Scientist: The target is a putative LppU family lipoprotein from Mycolicibacterium: MQAGDCLKMSGTFERPEATRAVCGSDESNYKVLSTVTDSDLCPVDVDTYYSVRSAFSDETQTLCLDIDWIVGGCMNVDPENDSDPYRVDCADSSAPHRQRATEVLRGVSNVDQCASGVGYAYSERQFTVCVEDVS

The starting design is a 73-residue minibinder: QIYQKARRKDKIILRAGDDYMIIRKEGDRVRGVLVNEATGEVKEVNMKKDAEAFDNRKFNFEDFEKKRRKYLQ

Co-folded model of the target and the binder:
């Protein structure tokens, strides 16, 4: 895995699984920002990270991950943060927490400039993904 | 043994086999719970209650292993 690759994070929060996915595809929920040895090397504002250390190696590999938002597309986002977001048709009523990405604001790390007032701010990297609830 | 670690905003998970620890940041406090899935054993973990430690990613695999051995044998 390297920066710019995408993946599907799945399984439970307690037992995460990661597999490669095509960016923007139905299977992709995260995009790799960078690959580092330790999670403290990720920007503090990444959406998540995933680290593995094998029994055959003392070497840890960590993927620094952002949600693979596509402007105009929808993700189901768990308000309790107990499961990973997943890509979904904006009209899919079986997904209870659908959010459409509406805009990416550069140089801004708050949601006040989002039309909806809702979004995800990235304080270190200074950008904001504006969303709207469509559920 | 394969070790996994992941984070979702105010939660961190660390796992090795049937043992996992969930760390939650709640305001200025940090709470930790250690679980063995095979036995159903659940232990509250003494986390120095330092939200700054959570933000600085001080909860690593080495600390997890020490807590796992201490609380779950």
């Amino acid at each position: 895995m390297q920066a710019g690759d995408c993946l599907k994070m799945s399984g439970t929060f307690e037992r995460p699984e990661a597999t490669r996915a095509v960016c923007g595809s139905d299977e992709s929920n995260y995009k790799v920002l960078s690959t580092v040895t330790d999670s403290d090397l990720c920007p503090v504002d990444v959406d998540t990270y995933y680290s593995v250390r094998s029994a055959f190696s003392d070497e840890t590999q960590t993927l620094c991950l952002d949600i693979d938002w596509i402007v105009g597309g929808c993700m189901n986002v768990d308000p309790e943060n107990d499961s990973d977001p997943y890509r979904v048709d904006c009209a899919d009523s079986s997904a209870p927490h659908r959010q459409r990405a509406t805009e990416v604001l550069r140089g801004v790390s708050n949601v006040d400039q989002c039309a909806s007032g809702v979004g995800y701010a990235y304080s270190e990297r200074q950008f904001t993904v504006c969303v709207e609830d469509v559920s | 043994q394969i070790y996994q670690k992941a984070r979702r905003k105010d939660k961190i998970i660390l796992r090795a086999g049937d043992d996992y620890m969930i760390i939650r940041k709640e305001g200025d406090r940090v709470r930790g719970v250690l679980v063995n899935e095979a036995t159903g054993e659940v232990k509250e973990v003494n986390m120095k209650k330092d939200a700054e430690a959570f933000d600085n990613r001080k909860f690593n695999f080495e600390d997890f292993e020490k807590k796992r051995r201490k609380y779950l044998q």

Where do they meet?

Colleague: The binder's first strand pairs with a target strand through backbone hydrogen bonds to Y49, S51 and R53. Its sheet also covers target F13, E14 and R15, while basic side chains reach the target's acidic loop from E80 to D84. Binder R57 lies against target S39 and D40. All structures and outcomes here are computed rather than measured, so they may be mistaken.

Scientist: Call the best design so far the template; every swap is on the binder. K9, in a loop, rests against target N81. Is the K9A variant affinity-enhancing, affinity-reducing or neutral?

Colleague: Strongly affinity-reducing, by prediction. No reliable binding pose emerges. Lysine's length and charge may both matter beside that acidic loop, and alanine supplies neither.

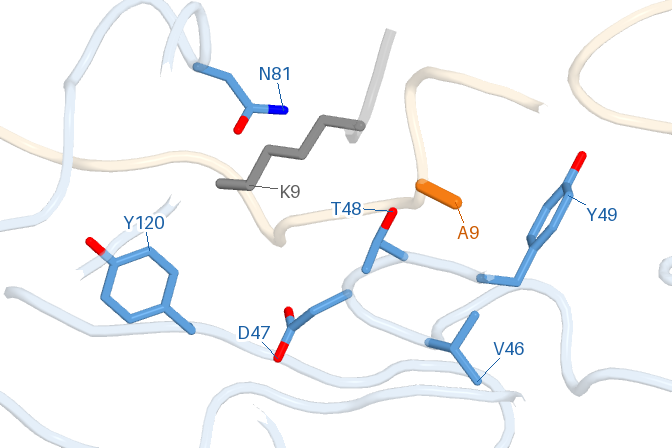
Binder K9A near target D47 and N81, with the old side chain gray, the new one orange and target residues blue. The close-ups each come from a single predicted structure, whose polar contacts are dashed; only those that persist from model to model count as bonds in the text.

Scientist: R7 pairs with and lies against target Y49. K11 touches target F13, hydrogen-bonds to E80's backbone and forms a salt bridge with D82. Does R7L with K11Y raise binding?

Colleague: It doesn't; predicted binding falls. L7 preserves the strand contacts, but Y11 keeps only F13. Losing positive charge near the acidic loop is a plausible cause, though both swaps remove some.

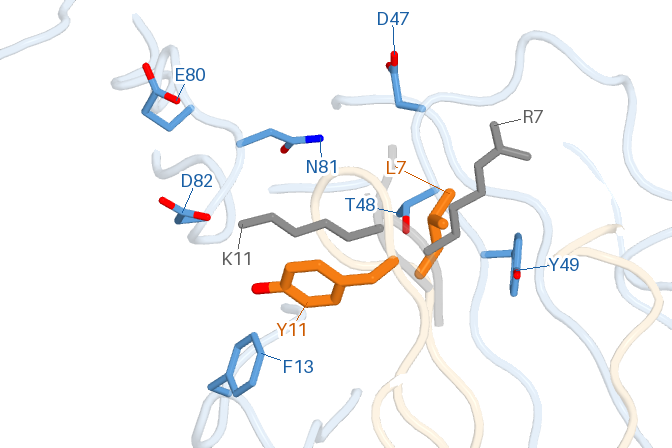
R7L and K11Y with target F13, Y49 and D82.

Scientist: A6, in the first strand, only grazes target F13, P16, Y49 and Y50. E41 has no lasting target contact. How would A6Y with E41K change engagement?

Colleague: It strengthens modelled engagement, and this variant becomes the template. Y6 nestles against target M9, F13, P16, T48 and Y50 and hydrogen-bonds to D84. The ring probably fills a largely hydrophobic hollow. K41 stays out of contact, but its share can't be separated.

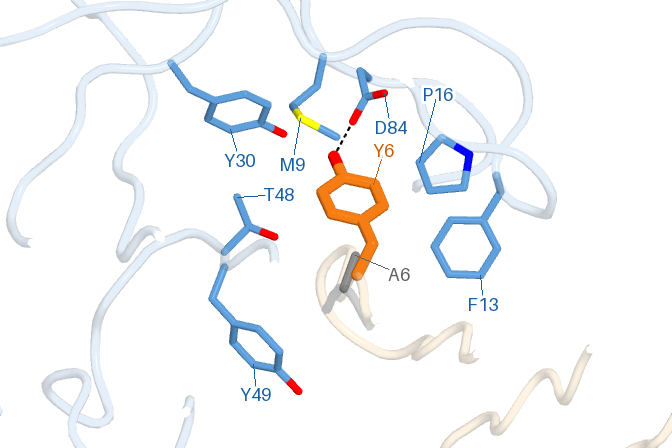
A6Y among target M9, F13, P16 and D84.

Scientist: How would you classify R7H with D10V? R7 holds target T48 and Y49 through its backbone, and loop residue D10 has no regular partner.

Colleague: As sharply affinity-reducing in the prediction, with no trustworthy pose. Histidine may fit the strand poorly, or valine may strain a turn that suits aspartate.

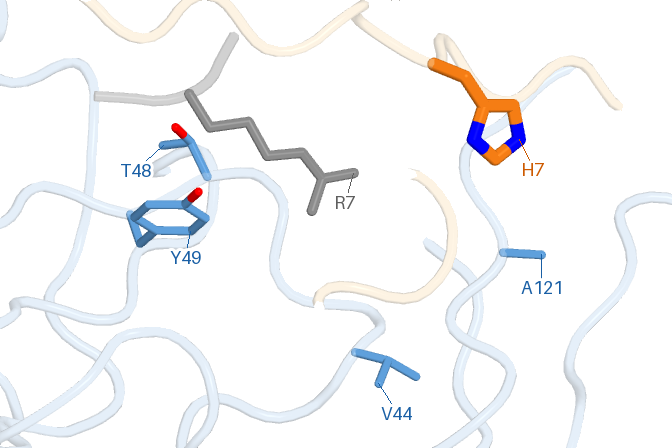
R7H overlaid on the template's pose, beside target T48 and Y49.

Scientist: D55 is in the first helix and has no persistent target contact. Does D55M raise binding?

Colleague: It doesn't; predicted binding drops steeply, and the complex has no dependable pose. The contacts don't explain that. Perhaps an acidic side chain here supports the binder's own structure.

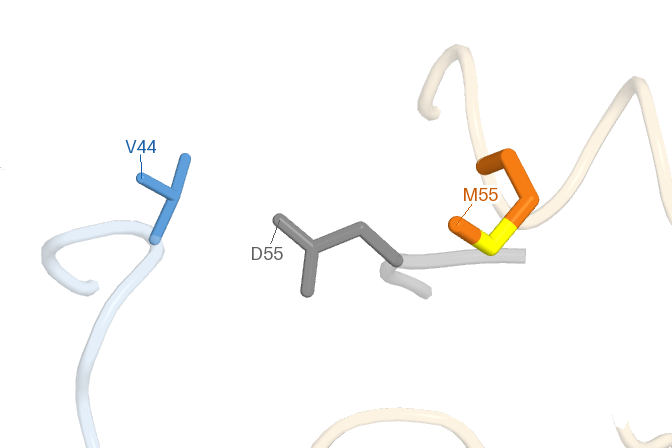
D55M with target V44.

Scientist: In the second helix, F61 lies on target S51 and R53, and E62 forms a salt bridge with R53. What would F61H with E62N do to engagement?

Colleague: It greatly weakens computed engagement. H61 touches only R53, and N62 lets go of the target. Binder K58 gains a salt bridge to target D40, apparently too little to offset losing both nonpolar cover and charge pairing.

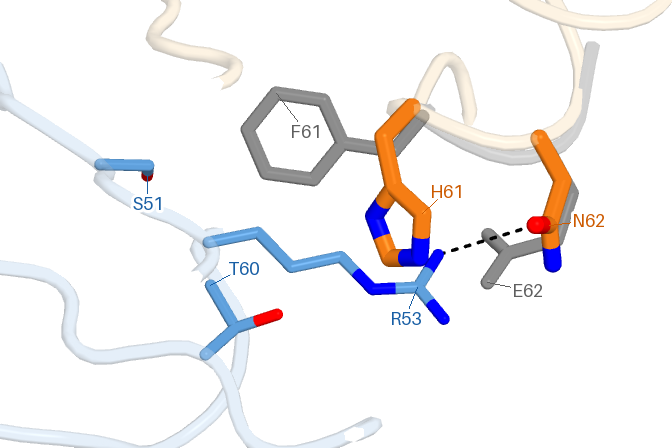
F61H and E62N with target S51, R53 and T60.

Scientist: R8 contacts target F13 and the loop from N81 to D84, including a salt bridge to D84. I13 sits on target F13 and E14. Where does R8M with I13K fall?

Colleague: It is predicted to be heavily affinity-reducing, and no convincing pose forms. Methionine cannot make the salt bridge, and lysine brings charge against an aromatic ring. Either could be responsible.

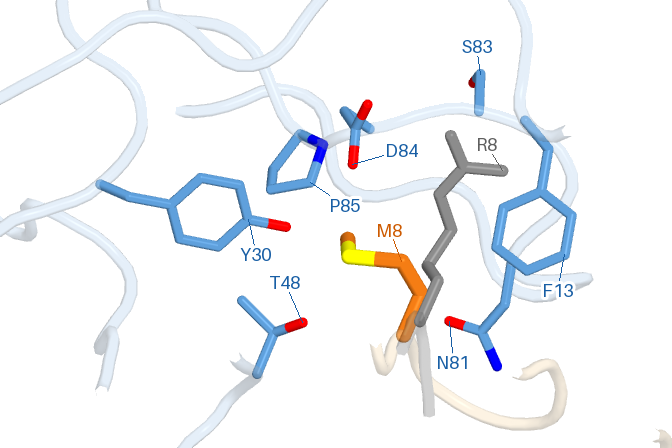
R8M overlaid on the template's pose, near target F13, N81, S83 and D84.

Scientist: Binder R15 hydrogen-bonds to the backbone of target E14, but also presses against the target's own R15, a like charge. Does R15Y improve binding?

Colleague: It doesn't; predicted binding is much lower. Y15 lies against both residues and hydrogen-bonds to target R15. However, the bond to E14's backbone goes, as does binder Q4's bond to target P16. Those may be worth more than relief from repulsion.

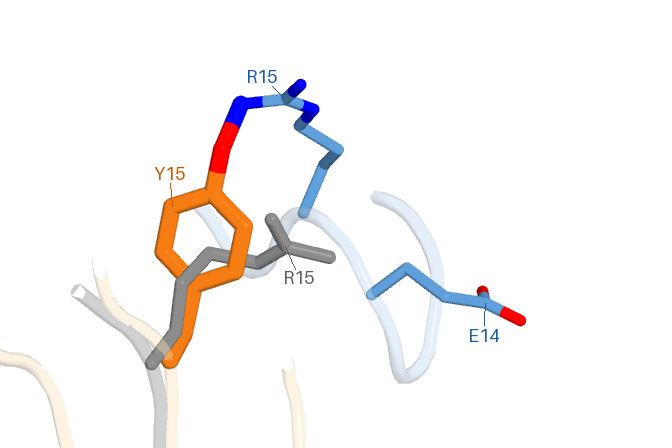
R15Y beside target E14 and R15.

Scientist: R7 pairs with target Y49, and K9 touches target N81. How would R7M with K9E affect engagement?

Colleague: It weakens engagement in the model. The pose shifts: M7 moves to target F13 and N81, E9 loses contact, and binder I2 replaces Y3 in pairing with target R53. The strand seems to slip out of register, possibly because the acidic loop repels glutamate.

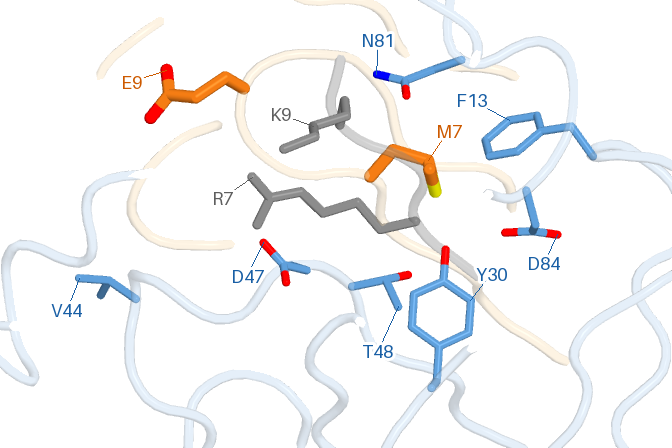
R7M and K9E with target F13, D47, T48 and N81.

Scientist: I13, in the second strand, touches target F13 and E14. Is I13L enhancing, reducing or neutral?

Colleague: Affinity-enhancing, as computed, so it joins the template. L13 keeps both contacts and reaches target P16. Leucine branches farther from the backbone than isoleucine, which may ease the fit.

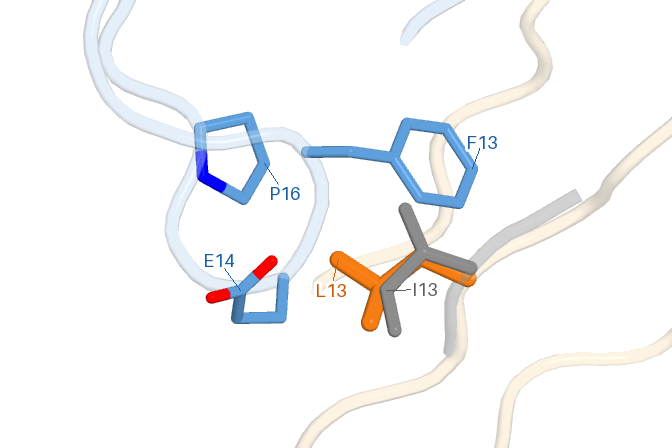
I13L with target F13, E14 and P16.

Scientist: Y3 pairs with target R53 and lies along its side chain. In this template, K11 touches target F13. Does Y3W with K11T raise binding?

Colleague: It doesn't; the prediction is lower binding. Both new residues keep those contacts, so the cause is unclear. Threonine does remove a positive charge near the acidic loop.

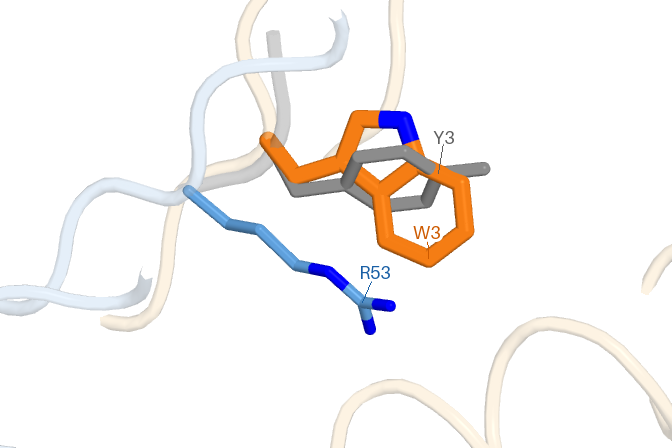
Y3W beside target R53.

Scientist: I2, near the start of the chain, just brushes target V52 and R53. How would I2V change engagement?

Colleague: It leaves predicted engagement essentially unchanged, and the template stands. Valine skims the same residues, so the missing carbon probably contributed little.

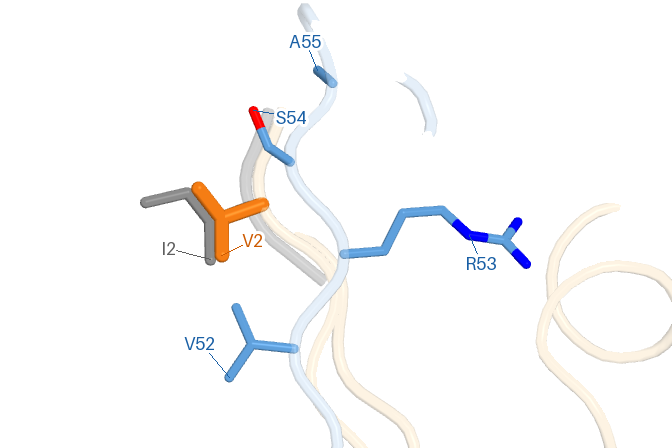
I2V near target V52 and R53.

Scientist: Loop residue G17 hardly meets target R15, while F61 rests on target S51 and R53. How do you classify G17P with F61Y?

Colleague: Affinity-reducing, the model says. P17 gains a backbone hydrogen bond to target R15, but Y61 has no stable contact. The salt bridges from binder D18 to target R15 and binder E62 to target R53 disappear. The added hydroxyl may not fit, or proline may distort the loop.

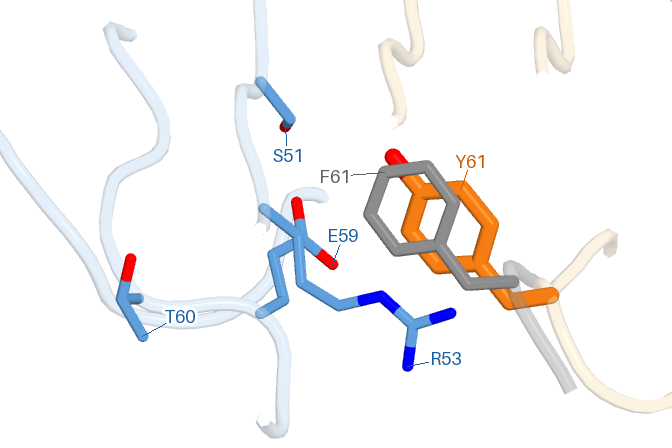
F61Y with target S51, R53 and T60.

Scientist: K5 hydrogen-bonds to target S39, touches Y49 and pairs with S51. L13 covers target F13, E14 and P16. Does K5M with L13A increase binding?

Colleague: It does, by prediction, giving a new template. M5 gives up the S39 bond but keeps the pairing and packs against both Y49 and S51. A13 touches only F13. Methionine may suit this sheltered spot better than a charge does, though the swaps aren't tested apart. Bulk at position 13 seems dispensable in this combination.

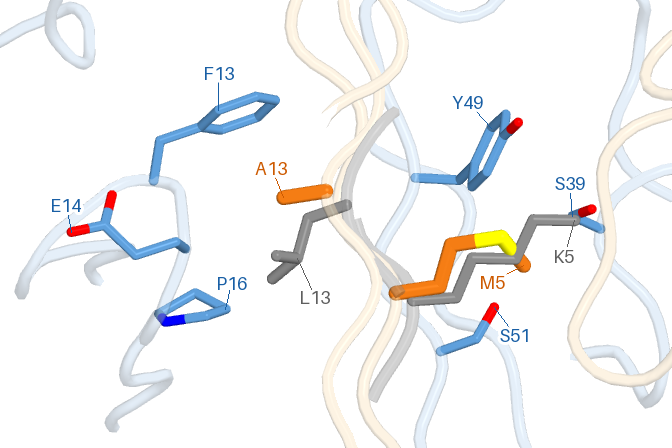
K5M and L13A with target F13, P16, Y49 and S51.

Scientist: Q4 hydrogen-bonds to target Y50 and the backbone of P16. Binder R15 bonds to target E14's backbone. How would Q4W with R15Q alter engagement?

Colleague: It weakens modelled engagement severely. W4 lies on target Y50 and V52, and Q15 on target R15, but those hydrogen bonds are gone. Binder M5 also loses its packing. The large ring may displace the strand, although replacing arginine 15 was already costly alone.

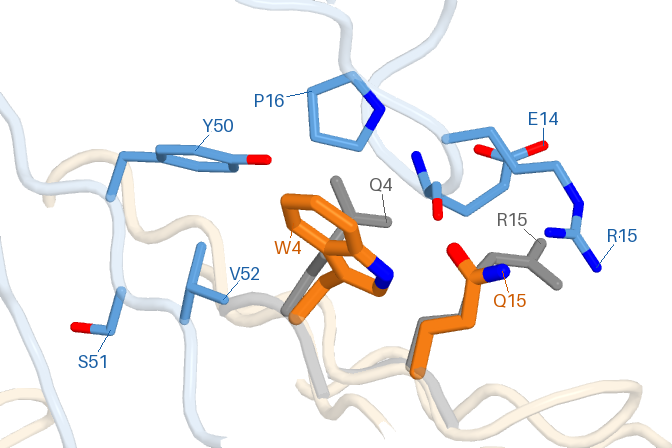
Q4W and R15Q with target E14, R15, P16, Y50 and V52.

Scientist: And the class for Q4E alone, starting from those same bonds to target P16 and Y50?

Colleague: Roughly neutral, as predicted, so Q4 stays. E4 keeps the Y50 hydrogen bond and leans on that ring, but loses P16. A similarly sized polar residue that still reaches Y50 appears sufficient.

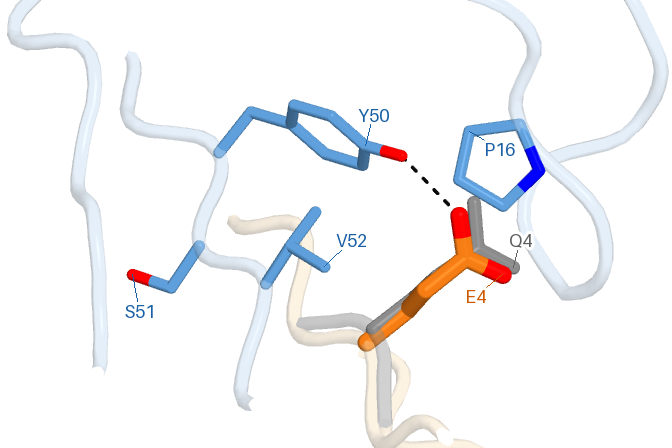
Q4E beside target P16 and Y50.

Scientist: D55 and K67 sit in different helices, neither in steady contact with the target. Does D55E with K67Y raise binding?

Colleague: It does in the prediction, and both enter the template. Neither new residue settles on the target. Instead, binder R57 gains backbone hydrogen bonds to target S39 and D40, and binder K58 packs against D40, while a few polar contacts elsewhere lapse. The effect looks indirect, perhaps a repositioning of that loop.

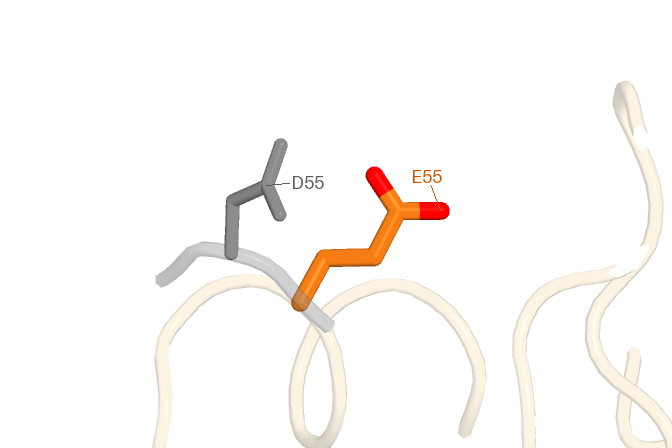
D55E, with no target residue near enough to draw.

Scientist: Q1 only skirts target R53, S54 and A55. F61 now contacts target S51, V52, R53 and T60. What does Q1D with F61N do to engagement?

Colleague: It weakens expected engagement. D1 and N61 scarcely reach R53. The likelier cause is that small, polar asparagine uncovers the patch beneath phenylalanine, though D1 could contribute.

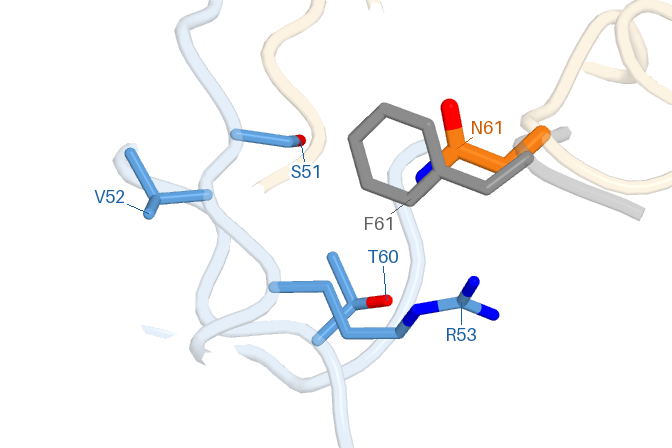
F61N with target S51, V52, R53 and T60.

Scientist: K9 rests on target N81. K11 touches target F13, bonds to N81's backbone and forms a salt bridge with D82. How would you class K9Y with K11H?

Colleague: As affinity-reducing, by computation. Y9 packs against target D47 and N81 and hydrogen-bonds to D47. H11 keeps F13, but its salt bridge to D82 becomes a hydrogen bond. Largely neutral rings seem a poor trade for lysines on this acidic surface.

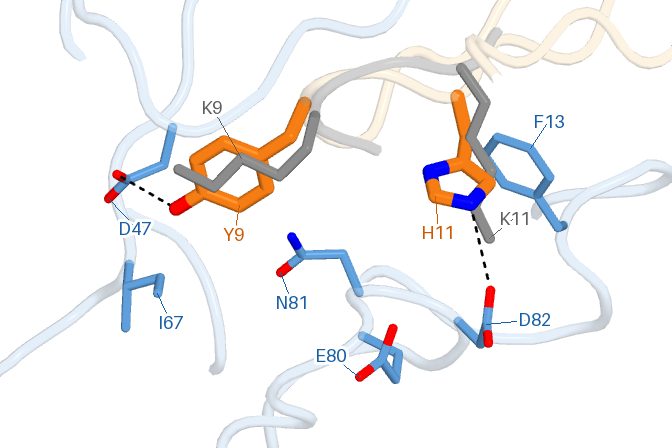
K9Y and K11H with target F13, D47, N81 and D82.

Scientist: Which design comes out best overall?

Colleague: The template carrying K5M, A6Y, I13A, E41K, D55E and K67Y. It is predicted to bind far better than the start, with a confidently modelled interface: QIYQMYRRKDKIALRAGDDYMIIRKEGDRVRGVLVNEATGKVKEVNMKKDAEAFENRKFNFEDFEKYRRKYLQ

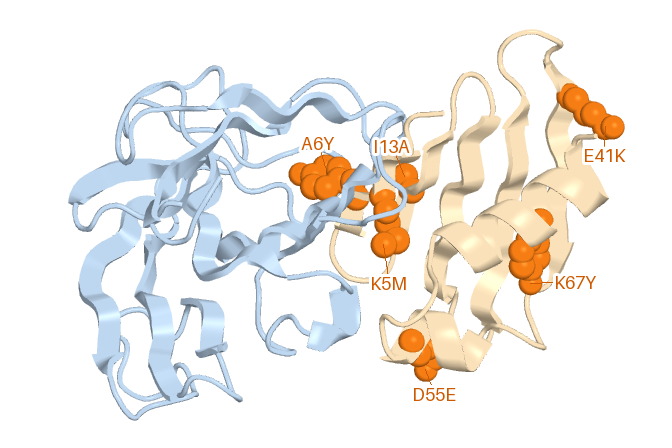
The final complex, target pale blue and binder pale orange, with side chains that differ from the start as orange spheres.

Scientist: So what does this target want from a binder?

Colleague: The predictions favor a strand paired in register with target Y49, S51 and R53 through binder positions 7, 5 and 3. Along it, they favor a modest polar residue at 4 for target Y50, methionine at 5 against Y49, and tyrosine at 6 in the hollow by F13 and P16. Leucine or alanine can serve at 13.

They also favor keeping the binder's R7, R8, K9 and K11, with the last three facing the acidic loop, and arginine at 15 for the backbone of target E14. Binder F61 and E62 suit the patch around target R53, while binder R57 and K58 hold the region around target D40.

Avoid stripping those positive charges, putting a more polar residue at 61, or making 55 hydrophobic. Many of these preferences come from paired swaps, so individual contributions remain uncertain.